# Mutating an antibody Fv against UPF0125 protein Lsai_1036

Target, UPF0125 protein Lsai_1036 from Legionellaceae: MIKVEVVYVPVTKAVVHRALDLKPGATVSDALHASEIYEIHPETRGYSVGIFSKQVSLAHVLKEGDRIEIYRPLILDPKESRRKKANVLSEKNKI

Starting Fv, numbered sequentially along each chain: VH: QVQLKESGPGLVAPSQSLSITCTVSGFSLTDYGVHWVRQPPGKGLEWLGVILDDEDKQYNSALMSRLSINRDNSKSQVFLKLNSLQTDDTAIYYCARMDTWTTLALDYWGQGTLVTVSA VL: DIQMTQSPASLSASVGETVTITCRASENIYDRLAWYQHKQGKSPQLLVYNAKDLAEGVPSRFSGSGSGTQFSLKINSLQPEDFGSYYCQHIYGGRHTFGGGTKLEIK

Structure prediction before any mutation:
């Protein structure tokens, strides 16, 4: 088993901090589902996540001691935000 | 336009090694995972392994002693190598793309390439 | 490793009927499941991800359901082009194994 944490700081509510024991090879997606964060804070569906302040994909394989941080949407540079959104929509539309 | 295409040897003798190349276009290997899946004649789909957008790898536990997956980002290519071939390694081999940021599902597939392992 | 048990292994149905295919996971995989259609001589195609979300371009007569260890794919008003094989795949963890498949024959 590996020990990991999921952390989320809502705007107006208490910090959510969930400690988890997962099988070796577990991913960020697995930890998010095991933490039940989507049930407790449904707004977190689709939020970006990071480990040690670096954004990671949902497929990222976890290591012992990883702390997954769920990021509230930030006010981003409009140009950067438009580029990221356009790229995601372009890839989805090709399907 | 997203495309994947497998290129393999067709016929290979037992005990030798299989090498298959998946050439991709329309996306960057640094943004998506690529999986390998095979289908033996008359059987179902068998997952072989994945190379992720960050180059981390996972293999089918039954095959991991014989299997390796690598890539060359500059050529937009992913490579499957399977050693110590047996006749039951005969299959159609597919590569497929995984969206590591949203679905984690295999949204685009190559056309597949048949590999026959026969003396 | 997580085992996916898919049933039935084969089934026959007439155009216009409704069919249901099931998958059982050996442990809780939450909603981490995809469904694929595979027709003879073609590549597999994604139908459903996240257990219930239809992929782009998939007809609404397909629907996925379930969570945890029990999942279903339902095809309403079966069409001639729906004949073929169907596979579930779990996407929990790093190893994404398939179910044994279901061959759907139109009769």
């Amino acid at each position: 088993m590996i020990k990991v944490e999921v952390v989320y700081v809502p705007v107006t509510k208490a910090v959510v901090h969930r400690a988890l024991d997962l099988k070796p090879g577990a991913t960020v997606s697995d930890a998010l589902h095991a933490s039940e964060i989507y049930e407790i804070h449904p707004e977190t569906r689709g939020y970006s996540v990071g480990i040690f302040s670096k954004q990671v994909s949902l497929a990222h394989v976890l290591k012992e001691g990883d702390r997954i941080e769920i990021y509230r949407p930030l006010i981003l540079d409009p140009k950067e935000s438009r580029r990221k959104k356009a790229n995601v929509l372009s890839e989805k539309n090709k399907i | 336009q997203v495309q994947l295409k497998e290129s393999g040897p067709g016929l290979v003798a037992p005990s030798q090694s299989l090498s298959i190349t998946c050439t991709v276009s329309g996306f960057s290997l640094t943004d998506y995972g690529v999986h390998w899946v095979r289908q033996p004649p008359g059987k179902g789909l068998e997952w072989l392994g994945v190379i992720l957008d960050d180059e981390d790898k996972q293999y089918n536990s039954a095959l991991m002693s014989r299997l390796s997956i690598n890539r060359d980002n500059s050529k937009s290519q992913v490579f499957l190598k399977l050693n110590s071939l047996q006749t039951d390694d005969t299959a159609i081999y597919y590569c497929a793309r995984m969206d590591t940021w949203t679905t984690l599902a295999l949204d685009y597939w190559g056309q597949g390439t048949l590999v026959t392992v026969s003396a | 490793d997580i085992q996916m048990t898919q049933s039935p292994a084969s089934l026959s149905a007439s155009v216009g009927e409704t069919v249901t295919i099931t998958c059982r996971a050996s442990e809780n995989i939450y909603d981490r499941l995809a469904w694929y259609q595979h027709k003879q001589g073609k590549s597999p195609q994604l139908l459903v991800y996240n257990a219930k979300d239809l992929a782009e371009g998939v007809p609404s007569r397909f629907s996925g359901s379930g969570s945890g260890t029990q999942f279903s794919l339902k095809i309403n008003s079966l069409q001639p082009e729906d004949f073929g094989s169907y596979y579930c795949q779990h996407i929990y963890g790093g190893r994404h194994t398939f179910g044994g498949g279901t061959k759907l024959e139109i009769k």

Every structure and outcome here is a computed prediction, and nothing has been measured in a laboratory.

## VH L52F and VL Y92H

What do phenylalanine in CDR-H2 and histidine in CDR-L3 do to the starting design? The modelled interface deteriorates sharply. In the parent, the best design so far, VH Leu52 rests on target Ala59 and VL Tyr92 on target Asp30. The variant has no reliable pose, so contacts cannot explain the loss.

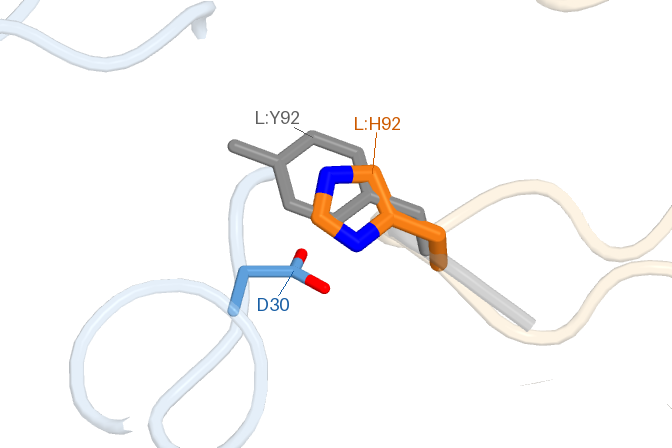
VL Y92H near target Asp30, with the old side chain gray, the new one orange and target residues blue. Throughout, dashed lines are the polar contacts of just the one model drawn; some don't hold up in repeat predictions, and the text doesn't count them.

## VH L104F and VL G93N

Is there room for a larger side chain in each CDR3? This variant is expected to be a far weaker binder. VH Leu104 normally lies against target Leu58 and Ala59, while the backbone of VL Gly93 hydrogen-bonds to target Asp30. Crowding is possible, but the variant's placement is too uncertain to tell.

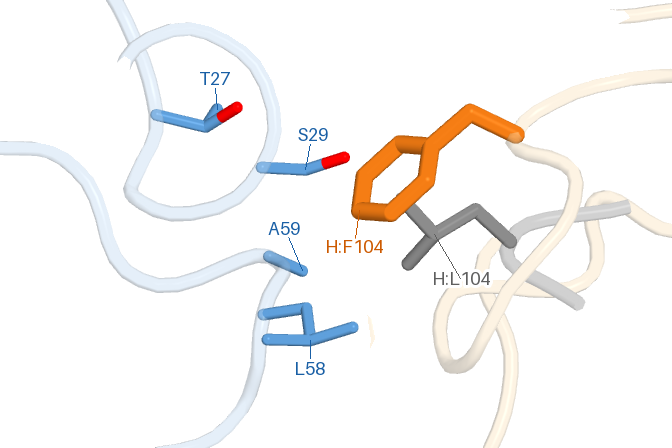
VH L104F with target Thr27, Ser29, Leu58 and Ala59.

## VH Q58F and VH T100V

What if two polar side chains become hydrophobic? The predicted effect is positive, and this variant becomes the parent.

In CDR-H2, VH Phe58 packs against target Val61, which glutamine only grazed. In CDR-H3, valine swaps threonine's hydroxyl for a methyl, keeping the backbone hydrogen bond to target Leu58 and the contact with Ala59 while adding packing on Ser57. Elsewhere, VH Leu104 and VL Arg32 gain packing on target Ser29, and VL Asn50 on His33. Better nonpolar coverage of the target loop probably helps, though neither mutation can be credited alone.

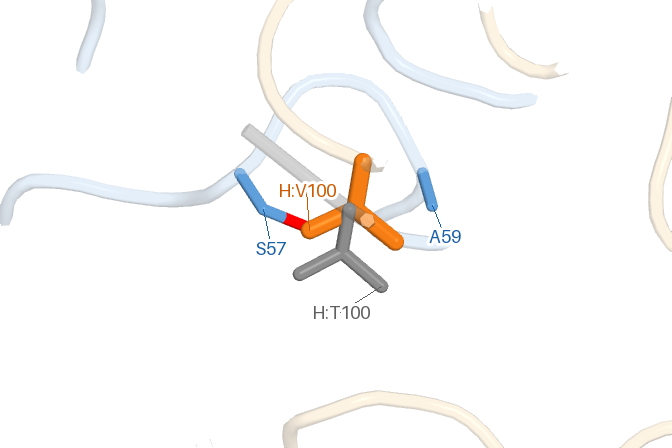
VH T100V with target Ser57 and Ala59.

## VH D54F, VH W101F, VH L104N and VL R32G

How does the new parent take four mutations across three loops? The combination is computed to be highly unfavorable, with no dependable pose. Glycine removes VL Arg32's hydrogen bond to target Ser29, salt bridge to Asp30 and packing on His33. VH Trp101, on target Ser57, shrinks; VH Leu104 turns polar; and VH Asp54, at the edge of target His60, turns aromatic. Any of these could contribute.

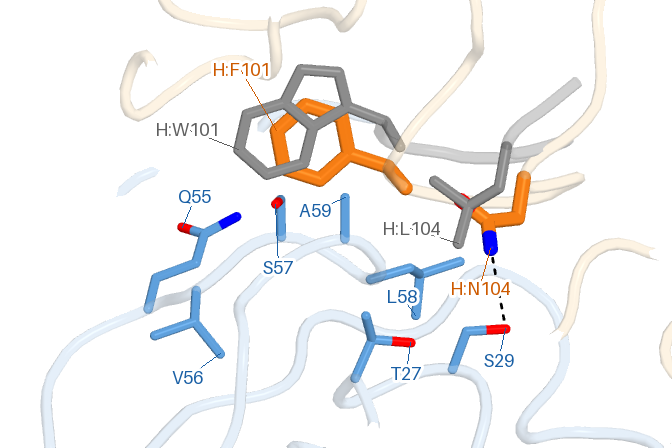
VH W101F and L104N with target Ser29 and Gln55 through Ala59.

## VH F58R and VL R32K

Can arginine replace phenylalanine, and lysine replace arginine? The modelled interface deteriorates. VH Arg58 still packs on target Val61, but brings a charge to a nonpolar partner. VL Lys32 keeps the hydrogen bond to target Ser29 and packing on His33, yet loses Asp30 as the pose shifts. Retaining a charge does not guarantee retaining its contacts.

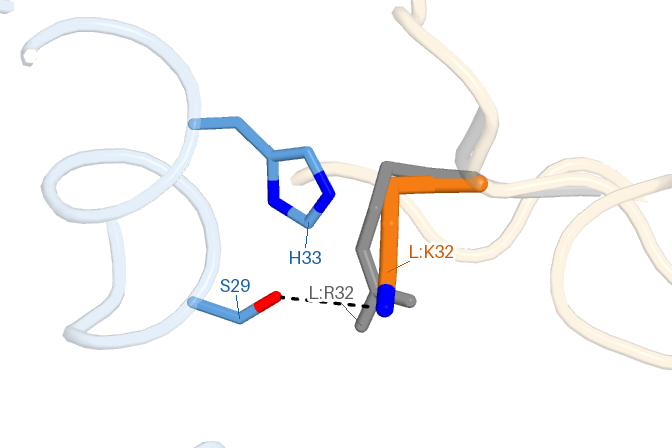
VL R32K with target Ser29 and His33, the old binder laid onto the new pose.

## VH L104W and VL R32H

What about rings at these two positions? The predicted effect is strongly negative, and no trustworthy pose emerges. Tryptophan may be too bulky where VH Leu104 meets target Ser29, Leu58 and Ala59, while histidine may lack VL Arg32's flexible reach along the target helix.

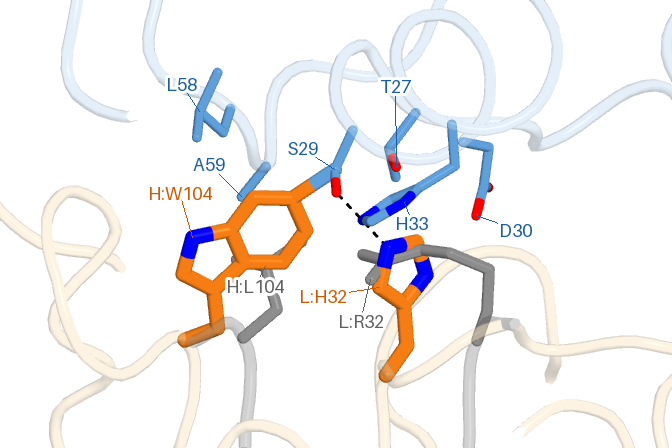
VL R32H and VH L104W with target Ser29, Asp30, His33, Leu58 and Ala59.

## VH W101R, VL Y30K, VL R32H and VL G93I

How does trading two aromatics for basic residues fare, alongside histidine and isoleucine? The variant is expected to bind far more weakly. It gives up VH Trp101 on target Ser57 and VL Tyr30 on target Leu22 and Ala34, and disturbs two partners of target Asp30. With its pose unresolved, the cause stays open.

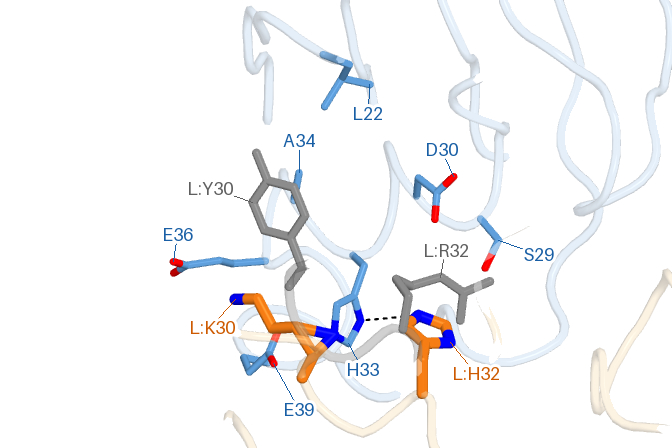
VL R32H and Y30K with target Leu22, Ser29, Asp30, His33 and Ala34.

## VL Y30A and VL E56D

What follows from shortening residues in CDR-L1 and CDR-L2? The pair is computed to be unfavorable. Neither new residue keeps a steady contact, and the pose shifts. VL Glu56 only brushed target Asn93, whereas VL Tyr30 covered target Leu22 and Ala34, so the missing ring is the likelier cause.

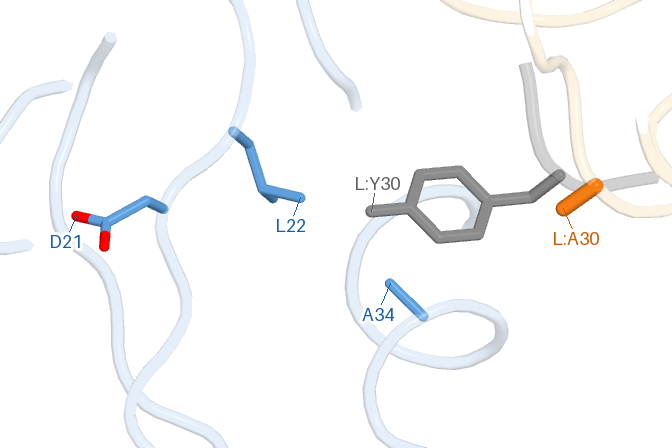
VL Y30A with target Asp21, Leu22 and Ala34.

## VH D53E, VL Y30T, VL G93S and VL G94Y

What happens when two CDR-L3 glycines gain side chains, together with glutamate and threonine elsewhere? A weaker binder is expected. VL Ser93 adds a hydrogen bond to the backbone of target Gly25, VL Tyr94 packs on target Gly25 and Val61, and VH Glu53 preserves a hydrogen bond to target Ser57. However, VL Thr30 merely skims target His33, and packing on target Lys23 and Ser29 is lost. The gains apparently fail to repay the losses.

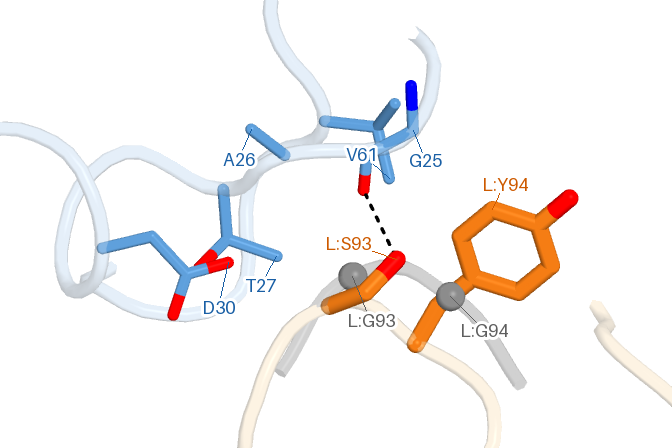
VL G93S and G94Y with target Gly25, Asp30 and Val61.

## VH V100I and VL D31S

Do an extra carbon in CDR-H3 and one less charge in CDR-L1 matter? The predicted effect is about neutral, and the parent stays. VH Ile100 reproduces valine's contacts. VL Ser31 keeps the hydrogen bond to target His33 without aspartate's packing, and VH Leu52 leaves target Ala59 as the pose shifts. Both replacements seem to preserve what matters.

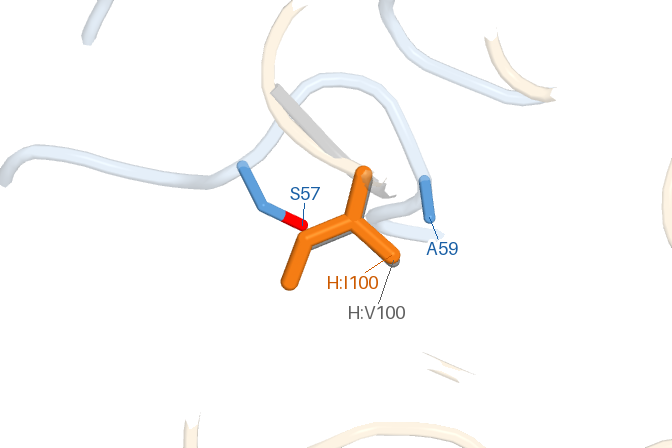
VH V100I with target Ser57 and Ala59.

## VH V100I and VL R32F

And if that isoleucine comes with phenylalanine in CDR-L1? The modelled interface deteriorates severely, leaving no credible pose. Since isoleucine was tolerated before, suspicion falls on VL Phe32, whose rigid ring may fit poorly among target Ser29, Asp30 and His33.

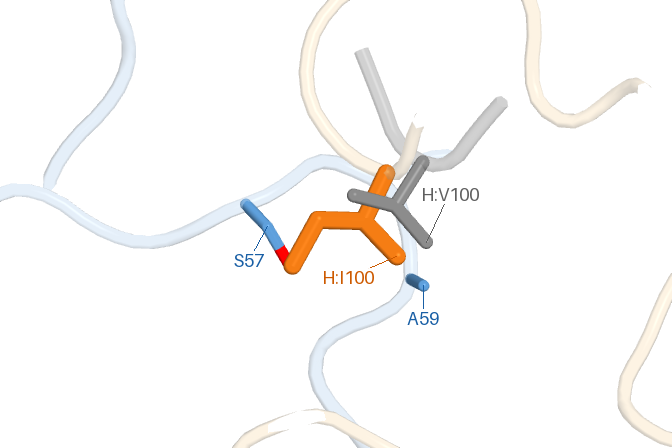
VH V100I, in this pairing, with target Ser57 and Ala59.

## VH D54S, VH T102I, VL Y92R and VL G93R

What do two CDR-L3 arginines bring, with serine and isoleucine in VH? The modelled interface is essentially no better or worse, so the parent remains. In a shifted pose, VL Arg92 forms a salt bridge with target Asp30, and VL Asp31 with target Arg45. But VL Arg93, while keeping its backbone bond, puts positive charge beside target Lys23. Attraction and repulsion may cancel. VH Ser54 has no lasting contact, and VH Ile102, like threonine, hardly meets target Leu58.

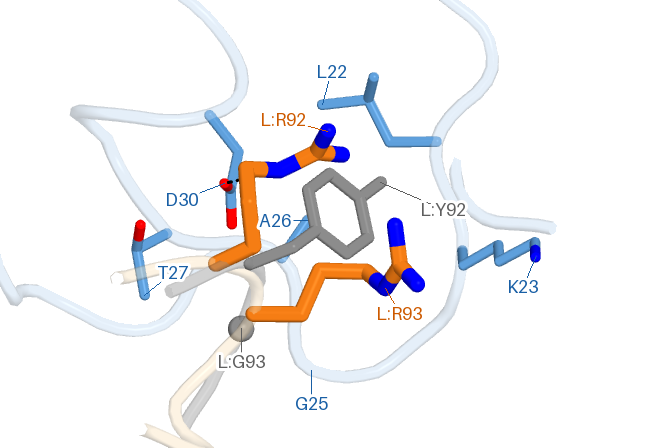
VL G93R and Y92R with target Lys23, Gly25 and Asp30.

## VH V100F, VL R32T, VL Y92E and VL G93N

How does a ring in CDR-H3 combine with three polar replacements in VL? The result is computed to be very unfavorable. All three VL positions contact target Asp30 in the parent, and VL Glu92 might repel it. VH Phe100 might crowd the target loop. Without a reliable pose, these remain guesses.

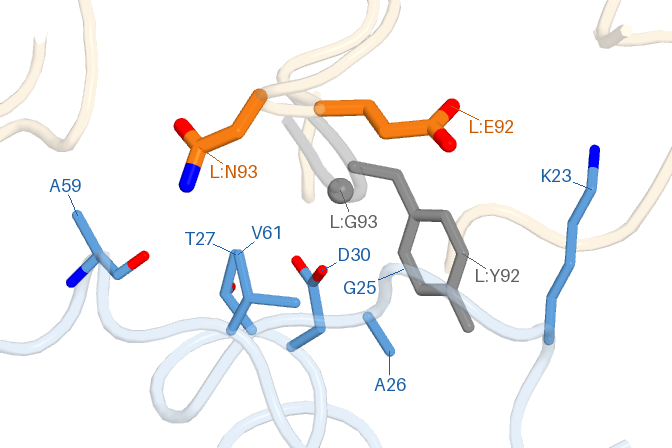
VL G93N and Y92E with target Lys23, Asp30 and Val61, the variant laid onto the earlier design's pose.

## VH V100W and VL R32Q

What of tryptophan paired with glutamine? The predicted effect is heavily negative. VL Gln32 exchanges the salt bridge for hydrogen bonds to target Asp30 and His33, keeping the one to Ser29. VH Trp100 retains its backbone bond but loses target Ala59, and VL Tyr30 loses target Leu22. Tryptophan may be too large, although these contacts scarcely explain so big a drop.

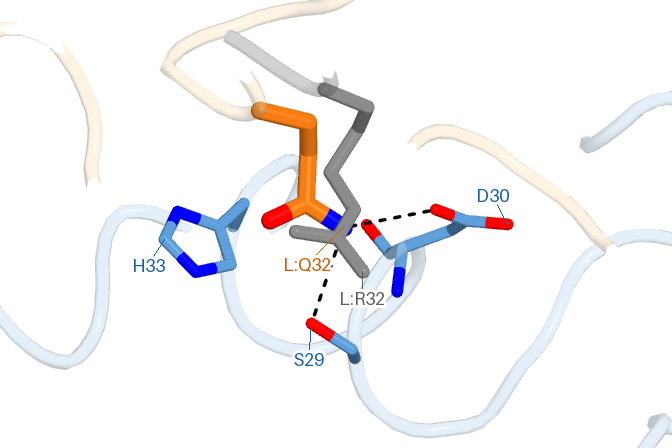
VL R32Q with target Ser29, Asp30 and His33.

## VH L52F and VL Y30I

What if CDR-H2 gains a ring while CDR-L1 loses one? This variant is expected to be a stronger binder and becomes the parent. The pose shifts, and VH Phe52 spans target Ala59 and Val61, where leucine reached only Ala59. VL Ile30 releases target Leu22 but holds Ala34, unlike alanine or threonine. VH L52F also appeared in the very unfavorable first variant, so its partner mutation or background evidently matters.

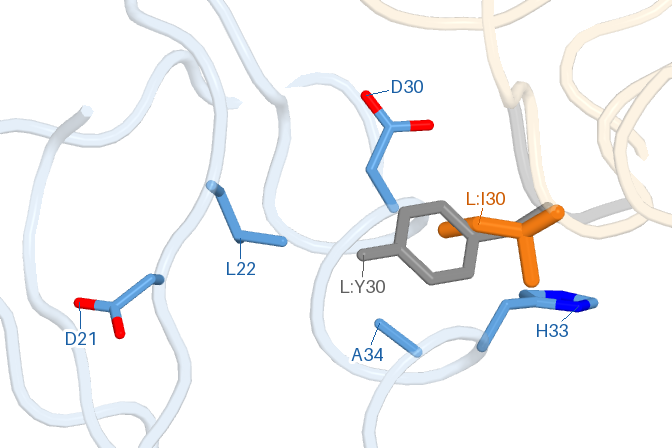
VL Y30I with target Leu22, His33 and Ala34.

## VH F52N, VL I30Y, VL R32M and VL Y92M

What happens with asparagine in CDR-H2, tyrosine restored in CDR-L1, and two methionines? The modelled interface improves, and all four mutations are kept.

VL Met32 gives up arginine's hydrogen bond and salt bridge but packs along target Ser29, Asp30 and His33, suggesting that a long, flexible chain can serve without a charge. VL Tyr30 covers target His33 and Ala34. VH Asn52 and VL Met92 retain only glancing contact with target Ala59 and Asp30, respectively. As the pose shifts, some packing on target Ser29 and His33 disappears, but VH Asp54 hydrogen-bonds to target His60 and VH Trp101 spreads onto target Gln55 and Val56. The gain cannot be assigned to one mutation.

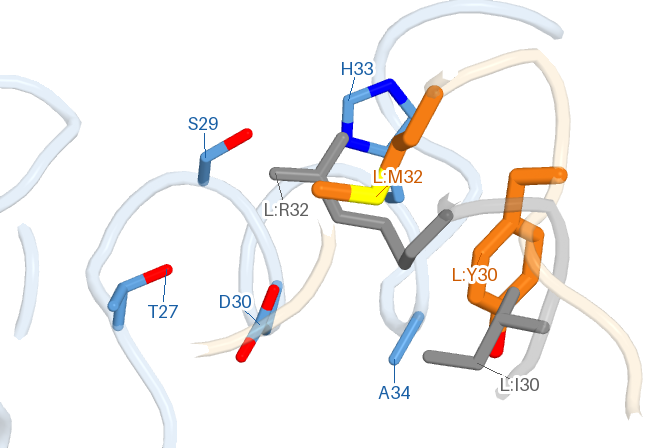
VL R32M and I30Y with target Ser29, Asp30, His33 and Ala34.

## What this target wants from a binder

That last variant is the best overall, with a confidently modelled interface and far stronger predicted binding than the start. It carries VH L52N, Q58F and T100V, plus VL R32M and Y92M.

Final Fv: VH: QVQLKESGPGLVAPSQSLSITCTVSGFSLTDYGVHWVRQPPGKGLEWLGVINDDEDKFYNSALMSRLSINRDNSKSQVFLKLNSLQTDDTAIYYCARMDVWTTLALDYWGQGTLVTVSA VL: DIQMTQSPASLSASVGETVTITCRASENIYDMLAWYQHKQGKSPQLLVYNAKDLAEGVPSRFSGSGSGTQFSLKINSLQPEDFGSYYCQHIMGGRHTFGGGTKLEIK

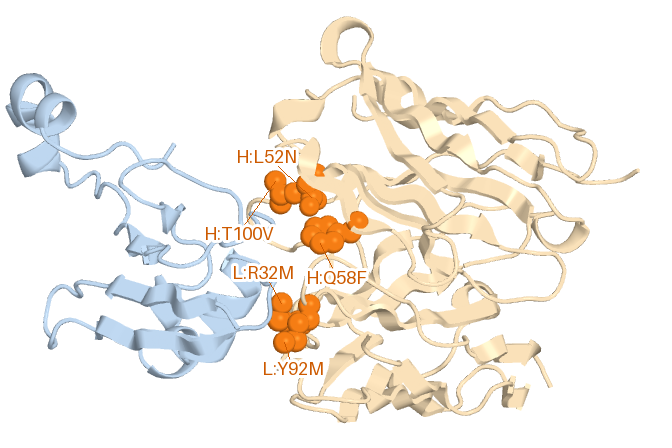
The final complex, target pale blue and binder pale orange, with side chains that differ from the start as orange spheres.

On the target loop from Gln55 to Val61, the predictions favor hydrophobic packing: phenylalanine at VH 58, valine or isoleucine at VH 100, tryptophan at VH 101 and leucine at VH 104. VH Asp53 and Asp54 add hydrogen bonds to target Ser57 and His60.

On the helix, they favor a sizeable hydrophobe at VL 30 over target Ala34, a hydrogen-bonding residue at VL 31 for target His33, and methionine or arginine at VL 32. The backbone of VL Gly93 holds target Asp30, while VL Glu27 and Asp31 pair with target Lys23 and Arg45.

The predictions argue against aromatics at VH 100, VH 104 or VL 32, and against small residues at VL 30. Because the mutations came in groups, these preferences are inferences, and extra hydrogen bonds or salt bridges are no guarantee of a better modelled interface.